Edits to a nanobody against ketopantoate hydroxymethyltransferase

The target was ketopantoate hydroxymethyltransferase from Bacillota, possibly a single domain of it: MIPITFLEDVADYVDGRITKVVLNGYYEITDFDVKQVREGIINMEYKVHNGAVPLITLIELRDSSNNVISSNNVYVPITTDTIITQTIRVKEG

The starting nanobody, numbered sequentially along its chain: QVQLQESGGGLVQPGGSLRLSCAASGLLGIILLQGWFRQAPGKEREFVAMIDIATGPTDYADSVKGRFTISRDNGKNTVYLQMDSLKPEDTAVYYCAALVIESVPPLQPEVYFSWGQGTQVTVSS

All structures and binding outcomes here came from computational prediction, and none was measured.

The first variant changed Pro109 to Leu in the binder's CDR3 and was predicted to be neutral. Both residues packed against target Ile88 and made a backbone hydrogen bond with Arg89. Leucine, which has the amide hydrogen that proline lacks, added another with Thr87. Nearby, however, binder Leu107 lost contact with target Ile59 and Asn72, which may have offset the gain. The starting sequence remained the working design.

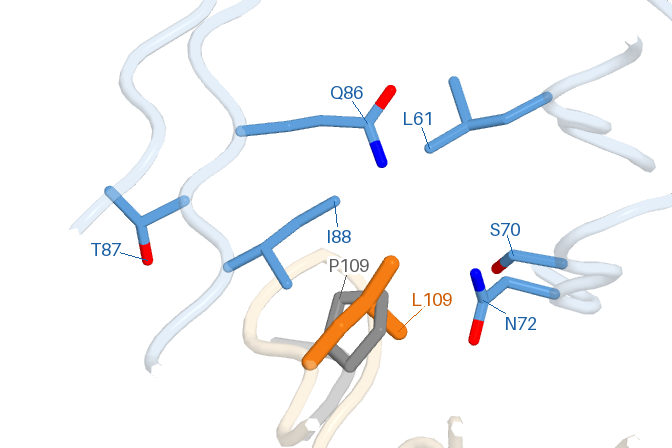
Pro109 to Leu near target Thr87 and Ile88, with the old side chain gray, the new one orange and target residues blue. Dashes in these pictures mark polar contacts in a single prediction; the discussion ignores those that don't recur across predictions.

Ala54 to His, in CDR2, left predicted affinity about the same. Histidine rested against the target's loop residue Asn67 just as alanine had, so the larger ring appeared to fit without finding a new partner. The edit was not kept.

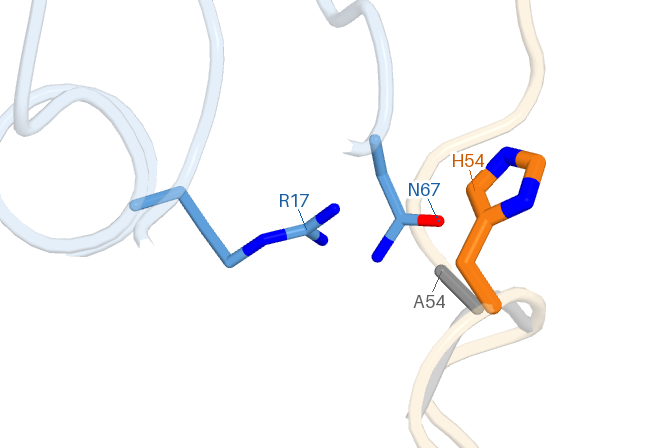
Ala54 to His beside target Arg17 and Asn67.

Next door, Thr55 to Ser also scored level with the working design. Threonine had only grazed target Asp63 and Asn67, and serine grazed Asn67 alone, so the missing methyl group probably had little to do. Binder Asp52 lost its hydrogen bond to target Tyr13 without an evident cost. Thr55 stayed.

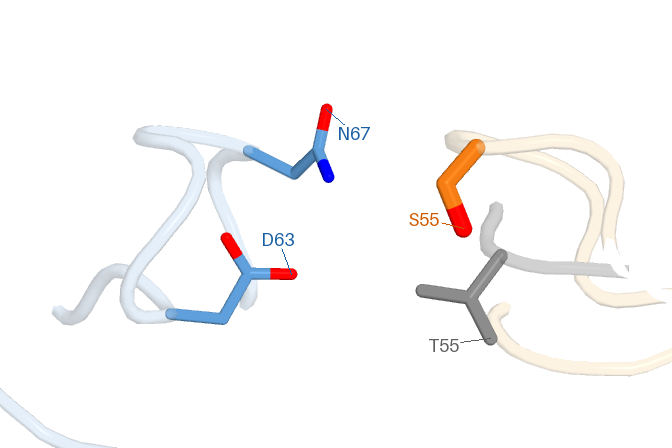
Thr55 to Ser beside target Asp63 and Asn67.

Val104 to Thr with Leu107 to Gly, both in CDR3, ranked worse and was dropped. Valine had hardly reached target Asn72, whereas leucine had packed against Ile59, Asn72 and Gln86. Neither replacement held a steady contact. Removing the leucine side chain from the face of the target's strands was the likelier cause, although the edits were not separated.

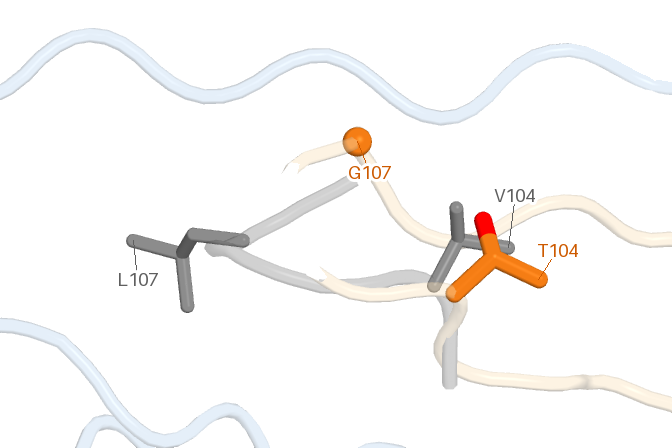
Val104 to Thr and Leu107 to Gly, with the old binder laid onto the new pose and no target residue near enough to draw.

The CDR2 pair Asp52 to Ser and Ala54 to Thr was predicted to be neutral. Aspartate had formed a hydrogen bond with target Tyr13 and a salt bridge with Arg17, both on a helix, and serine only brushed them. Thr54 kept the contact with Asn67 and made its own hydrogen bond to Arg17. One polar partner for the arginine may have stood in for another. The working design was unchanged.

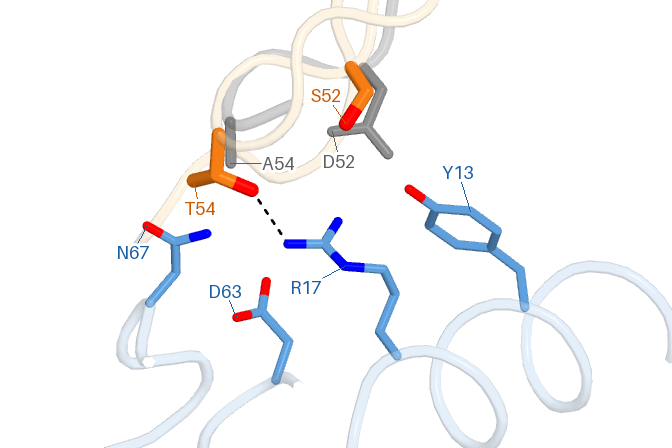
Asp52 to Ser and Ala54 to Thr among target Tyr13, Arg17, Asp63 and Asn67.

Combining Ala54 to His with Leu107 to Phe increased predicted affinity. Because His54 alone had been neutral, the gain pointed to Phe107 or to the pairing. Local contacts did not explain it: histidine only skimmed target Arg17 and Asn67, and phenylalanine skimmed Asn72 in place of leucine's fuller packing. Elsewhere, binder framework residues Phe37 and Phe47 came to lie against target Phe6, with Phe37 also reaching Ile2. Covering that hydrophobic patch may have outweighed several lost CDR3 contacts. This variant became the working design.

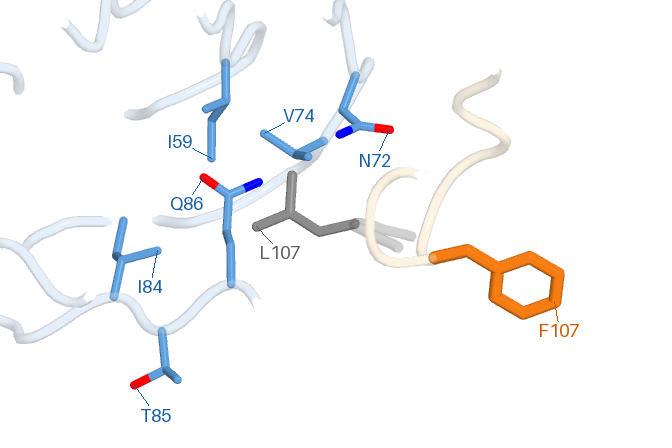
Leu107 to Phe near target Ile59, Asn72, Val74, Ile84 and Gln86.

Leu32 to Val in CDR1, together with Asp52 to Ile, ranked far worse, and no reliable complex was predicted. Leu32 had lightly touched target Tyr13, Val14 and Arg17, while Asp52 had engaged Tyr13 and paired with Arg17. Isoleucine could offer neither a charge nor a side-chain hydrogen bond, and this time no Thr54 was present to compensate. That was a plausible cause, but the shorter residue at 32 could also have contributed. Both edits were discarded.

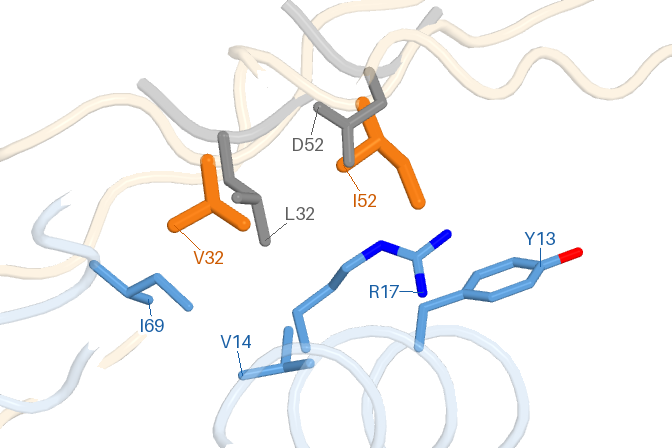
Leu32 to Val and Asp52 to Ile near target Tyr13, Val14, Arg17 and Ile69.

On its own, Pro105 to Gly in CDR3 was predicted to be deleterious. Proline had made no steady target contact, and glycine only approached target Asn72. Farther away, binder Phe37 lost target Ile2 and binder Phe47 lost target Phe6, though other contacts formed. In this sequence, a more flexible loop may have changed how the nanobody sat. Proline was retained.

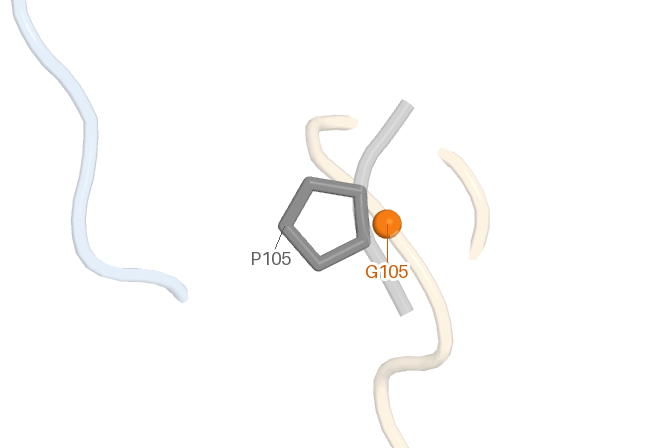
Pro105 to Gly, with the old binder laid onto the new pose and no target residue close enough to show.

A variant carrying Leu33 to Phe in CDR1 and Tyr112 to Trp in CDR3 scored far below the working design. Phe33 still packed against target Tyr13, and Trp112 kept Lys91 while adding Gly93. The notable loss was between binder Phe113 and target Phe6. The bulkier rings may have disturbed the fit against the helix, but the contacts did not account for so large a drop. Neither edit was kept.

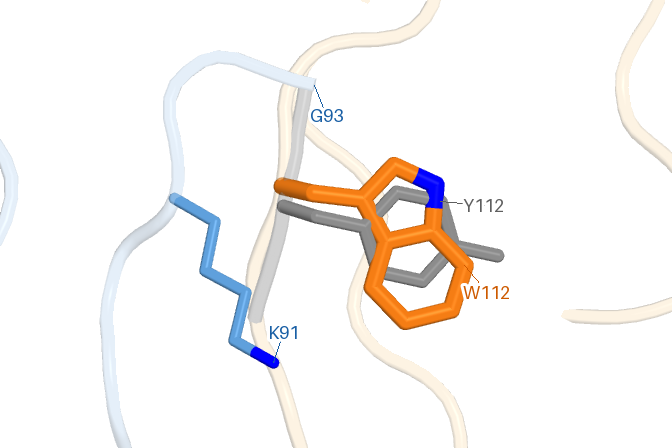
Tyr112 to Trp beside target Lys91 and Gly93.

Ser103 to Ala, in CDR3, made no appreciable difference to the ranking. Serine had both packed against target Asn72 and hydrogen-bonded to it, and alanine kept only the packing. The hydroxyl therefore seemed dispensable, as can happen when water serves a polar group equally well. Serine stayed in the working design.

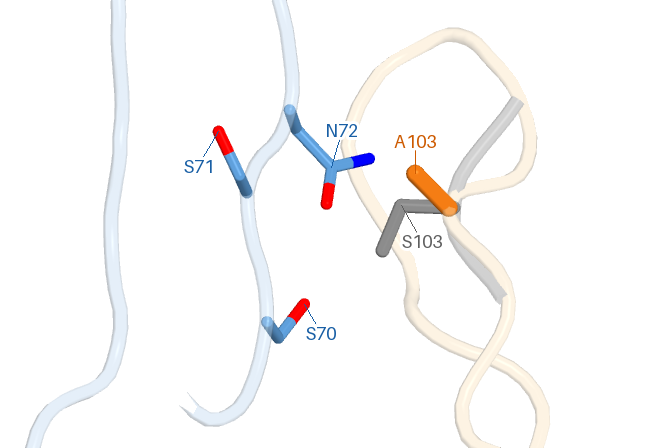
Ser103 to Ala beside target Ser70, Ser71 and Asn72.

With Ser103 to Pro and Pro109 to Tyr, predicted affinity was again essentially unchanged. Pro103 kept only the packing against target Asn72. Tyrosine extended the old contacts with Ser70 and Ile88 to Leu61, Asn72 and Gln86, hydrogen-bonded to Gln86, and paired its backbone with Thr87 and Arg89. Meanwhile, binder Phe113 lost its contact with target Leu7 and its backbone bond to Lys91. Gains in one part of CDR3 may have been paid for in another, and the pair was set aside.

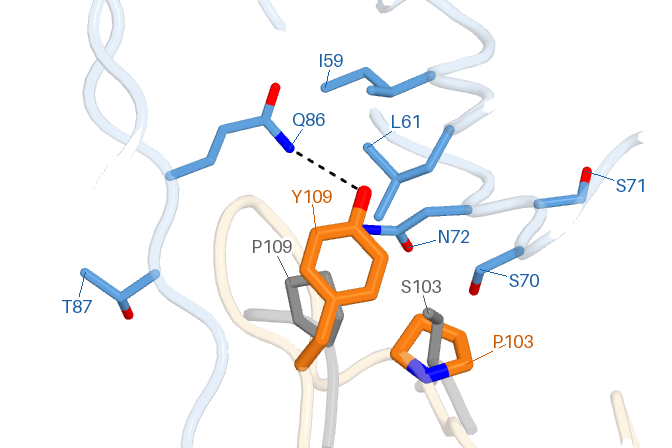
Ser103 to Pro and Pro109 to Tyr near target Leu61, Ser70, Asn72, Gln86 and Thr87.

Ser103 to Glu plus Pro105 to Phe ranked worse. Glutamate touched target Asn72 without serine's hydrogen bond, and phenylalanine, like proline, found no steady partner. Binder Phe37, Phe47 and Phe113 all lost contact with target Phe6. Uncovering that ring offered a possible explanation, though it could not be assigned to either edit. Both were dropped.

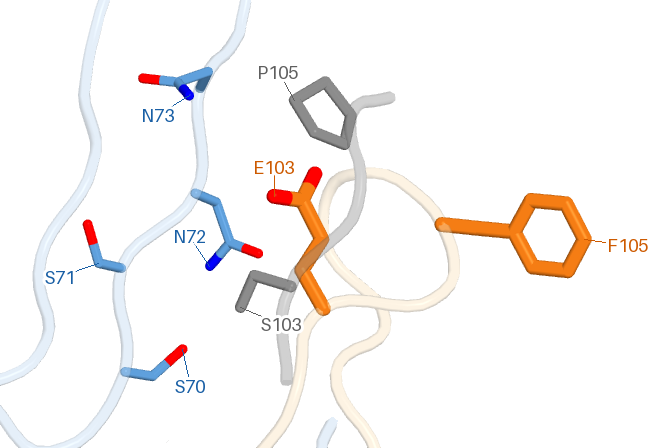
Ser103 to Glu and Pro105 to Phe near target Ser70 through Asn73.

The single CDR3 edit Val111 to Ala was predicted to be beneficial. Valine had packed against target Ile88 and Val90 and made a backbone hydrogen bond with Lys91. Alanine gave up Ile88, kept the other two contacts and added a backbone bond with Arg89. The smaller side chain probably let the loop settle along the target's strand, and binder Phe107 now also reached target Ile84. Ala111 entered the working design.

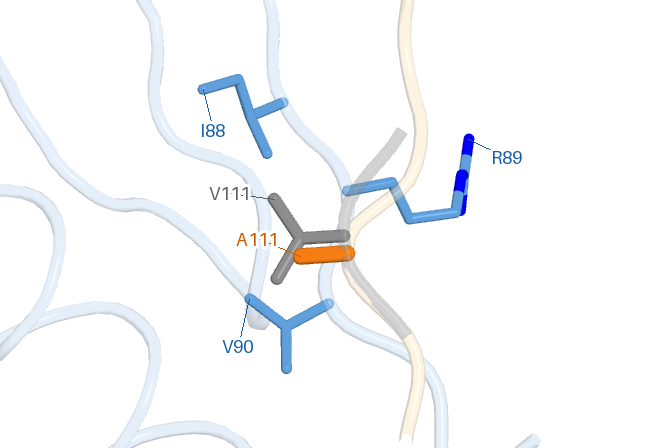
Val111 to Ala against target Ile88, Arg89 and Val90.

Predicted affinity fell sharply with Asp52 to Tyr and His54 to Thr, and the variant could not be placed on the target with confidence. The edits replaced aspartate, with its bonds to target Tyr13 and Arg17, and a histidine that had only brushed Arg17 and Asn67. Thr54 had been tolerated earlier beside a small Ser52, so suspicion fell on the tyrosine, which was uncharged and perhaps too large for the site. The working design stood.

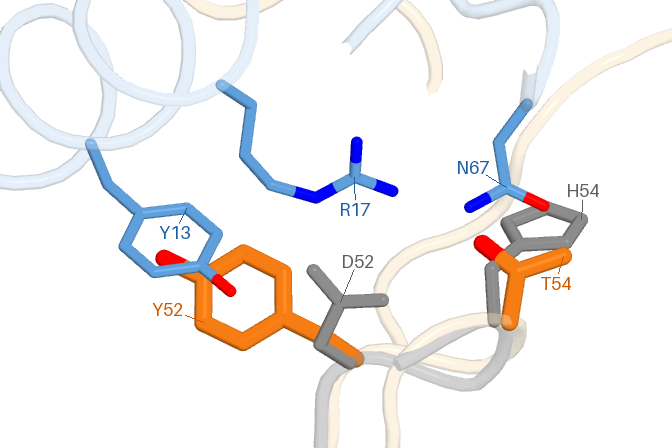
Asp52 to Tyr and His54 to Thr near target Tyr13, Arg17 and Asn67, with the variant laid onto the earlier design's pose.

Pro105 to Gly with Pro109 to Ile scored above the working design. Position 105 only grazed target Asn72 before and after. Isoleucine kept proline's backbone bond to Arg89, added one to Thr87 and packed against Ile88, extending the pairing with the target's strand. Yet similar bonds had brought no net gain with Leu109 or Tyr109, and Gly105 alone had been deleterious in an earlier design. The benefit may thus have depended on the combination, or on Ala111 being present. Both edits were carried forward.

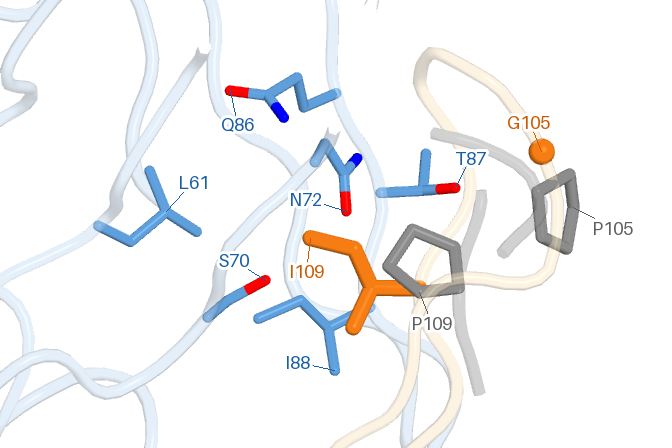
Pro105 to Gly and Pro109 to Ile near target Ser70, Asn72, Thr87 and Ile88.

Leu33 to Thr together with Phe113 to His, in CDR3, was predicted to be strongly deleterious and gave no dependable pose. Leucine had lain against target Tyr13. Phenylalanine had packed among Ile2, Phe6, Leu7, Val10 and Glu92, with a backbone bond to Lys91. Both replacements brought polar groups to largely hydrophobic surfaces, a likely mismatch, although their separate costs were unknown. They were not adopted.

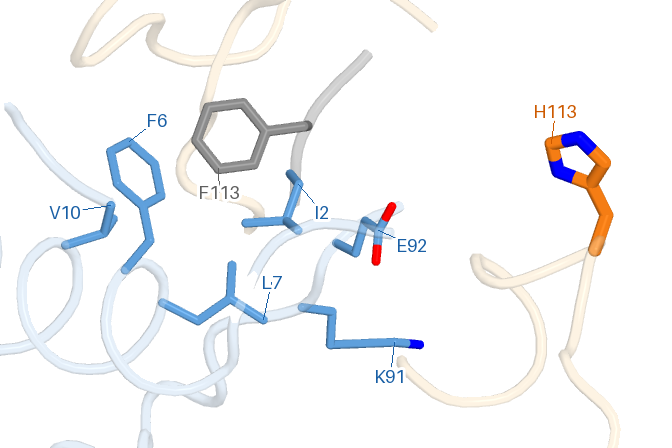
Phe113 to His among target Ile2, Phe6, Leu7, Val10, Lys91 and Glu92, with the variant laid onto the earlier design's pose.

Changing Ile101 to His in CDR3 decreased predicted affinity. Histidine preserved the packing against target Ile69 and Ser70 and even added a hydrogen bond to the Ile69 backbone. However, binder Ile30 lost target Val68, and binder Phe113 lost Val10 and its backbone bond to Lys91. The polar ring apparently suited this spot less well than an aliphatic chain and may have shifted the surrounding interface. Ile101 remained.

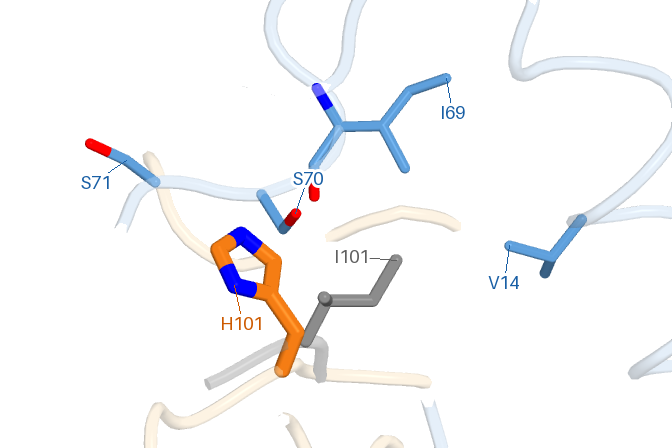
Ile101 to His near target Val14, Ile69, Ser70 and Ser71.

Ile30 to Tyr in CDR1, paired with Gln108 to Thr in CDR3, ranked about the same as the working design. Isoleucine had packed against target Val68, Ile69 and Ser70, whereas tyrosine made no lasting contact, and binder Ile101 also lost Ile69. Position 108 only skimmed target Asn72 and Thr87 with either residue. The contacts did not explain why the lost packing cost so little. The edits were left out.

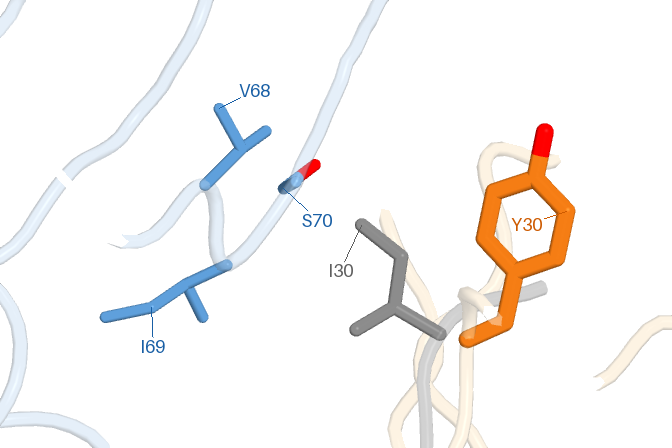
Ile30 to Tyr beside target Val68, Ile69 and Ser70.

The best design overall carried Ala54 to His, Pro105 to Gly, Leu107 to Phe, Pro109 to Ile and Val111 to Ala. It ranked far better than the starting nanobody, and its interface was predicted with confidence.

Its sequence was: QVQLQESGGGLVQPGGSLRLSCAASGLLGIILLQGWFRQAPGKEREFVAMIDIHTGPTDYADSVKGRFTISRDNGKNTVYLQMDSLKPEDTAVYYCAALVIESVGPFQIEAYFSWGQGTQVTVSS

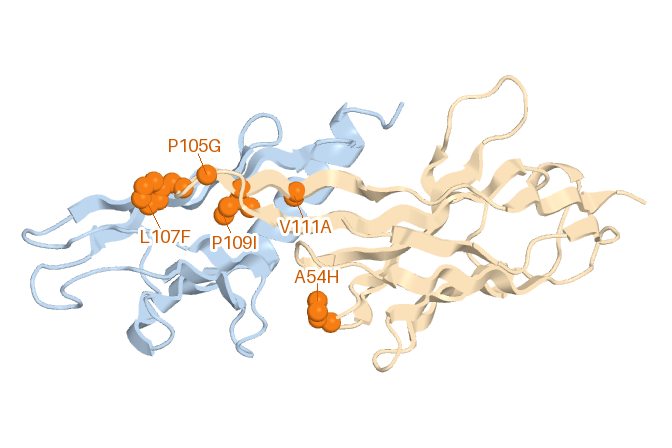
The whole final complex, with the target pale blue, the binder pale orange and side chains that differ from the start shown as orange spheres.

Taken together, the predictions favored a CDR3 that paired its backbone with the target strand from Thr87 to Lys91. In the best design, binder Phe107 covered target Ile59, Val76, Ile84 and Gln86, Ile109 lay against Ile88, a small Ala111 sat against Val90, and Glu110 formed a salt bridge with Lys91. The target's hydrophobic patch of Ile2, Phe6, Leu7 and Val10 was best met by aromatic residues: binder Phe113, supported by framework Phe37, Phe47 and Trp115. Aliphatic side chains were favored at binder position 33, against target Tyr13, and at 101, against Ile69. Target Arg17 appeared to need a compact polar partner, either Asp52 or the Ser52 and Thr54 pair.

Binder positions 54 and 55 tolerated modest changes, and 103 accepted small residues, while Gly105 was favored only as part of a combination. The predictions argued against variants with a large hydrophobic residue at 52, no side chain at 107, added bulk at 33 and 112 together, or polar residues at 33, 101 and 113, though most of these were seen only in pairs. An added hydrogen bond was not enough by itself, and edits tended to fare poorly when the binder lost packing around target Phe6 and Val10.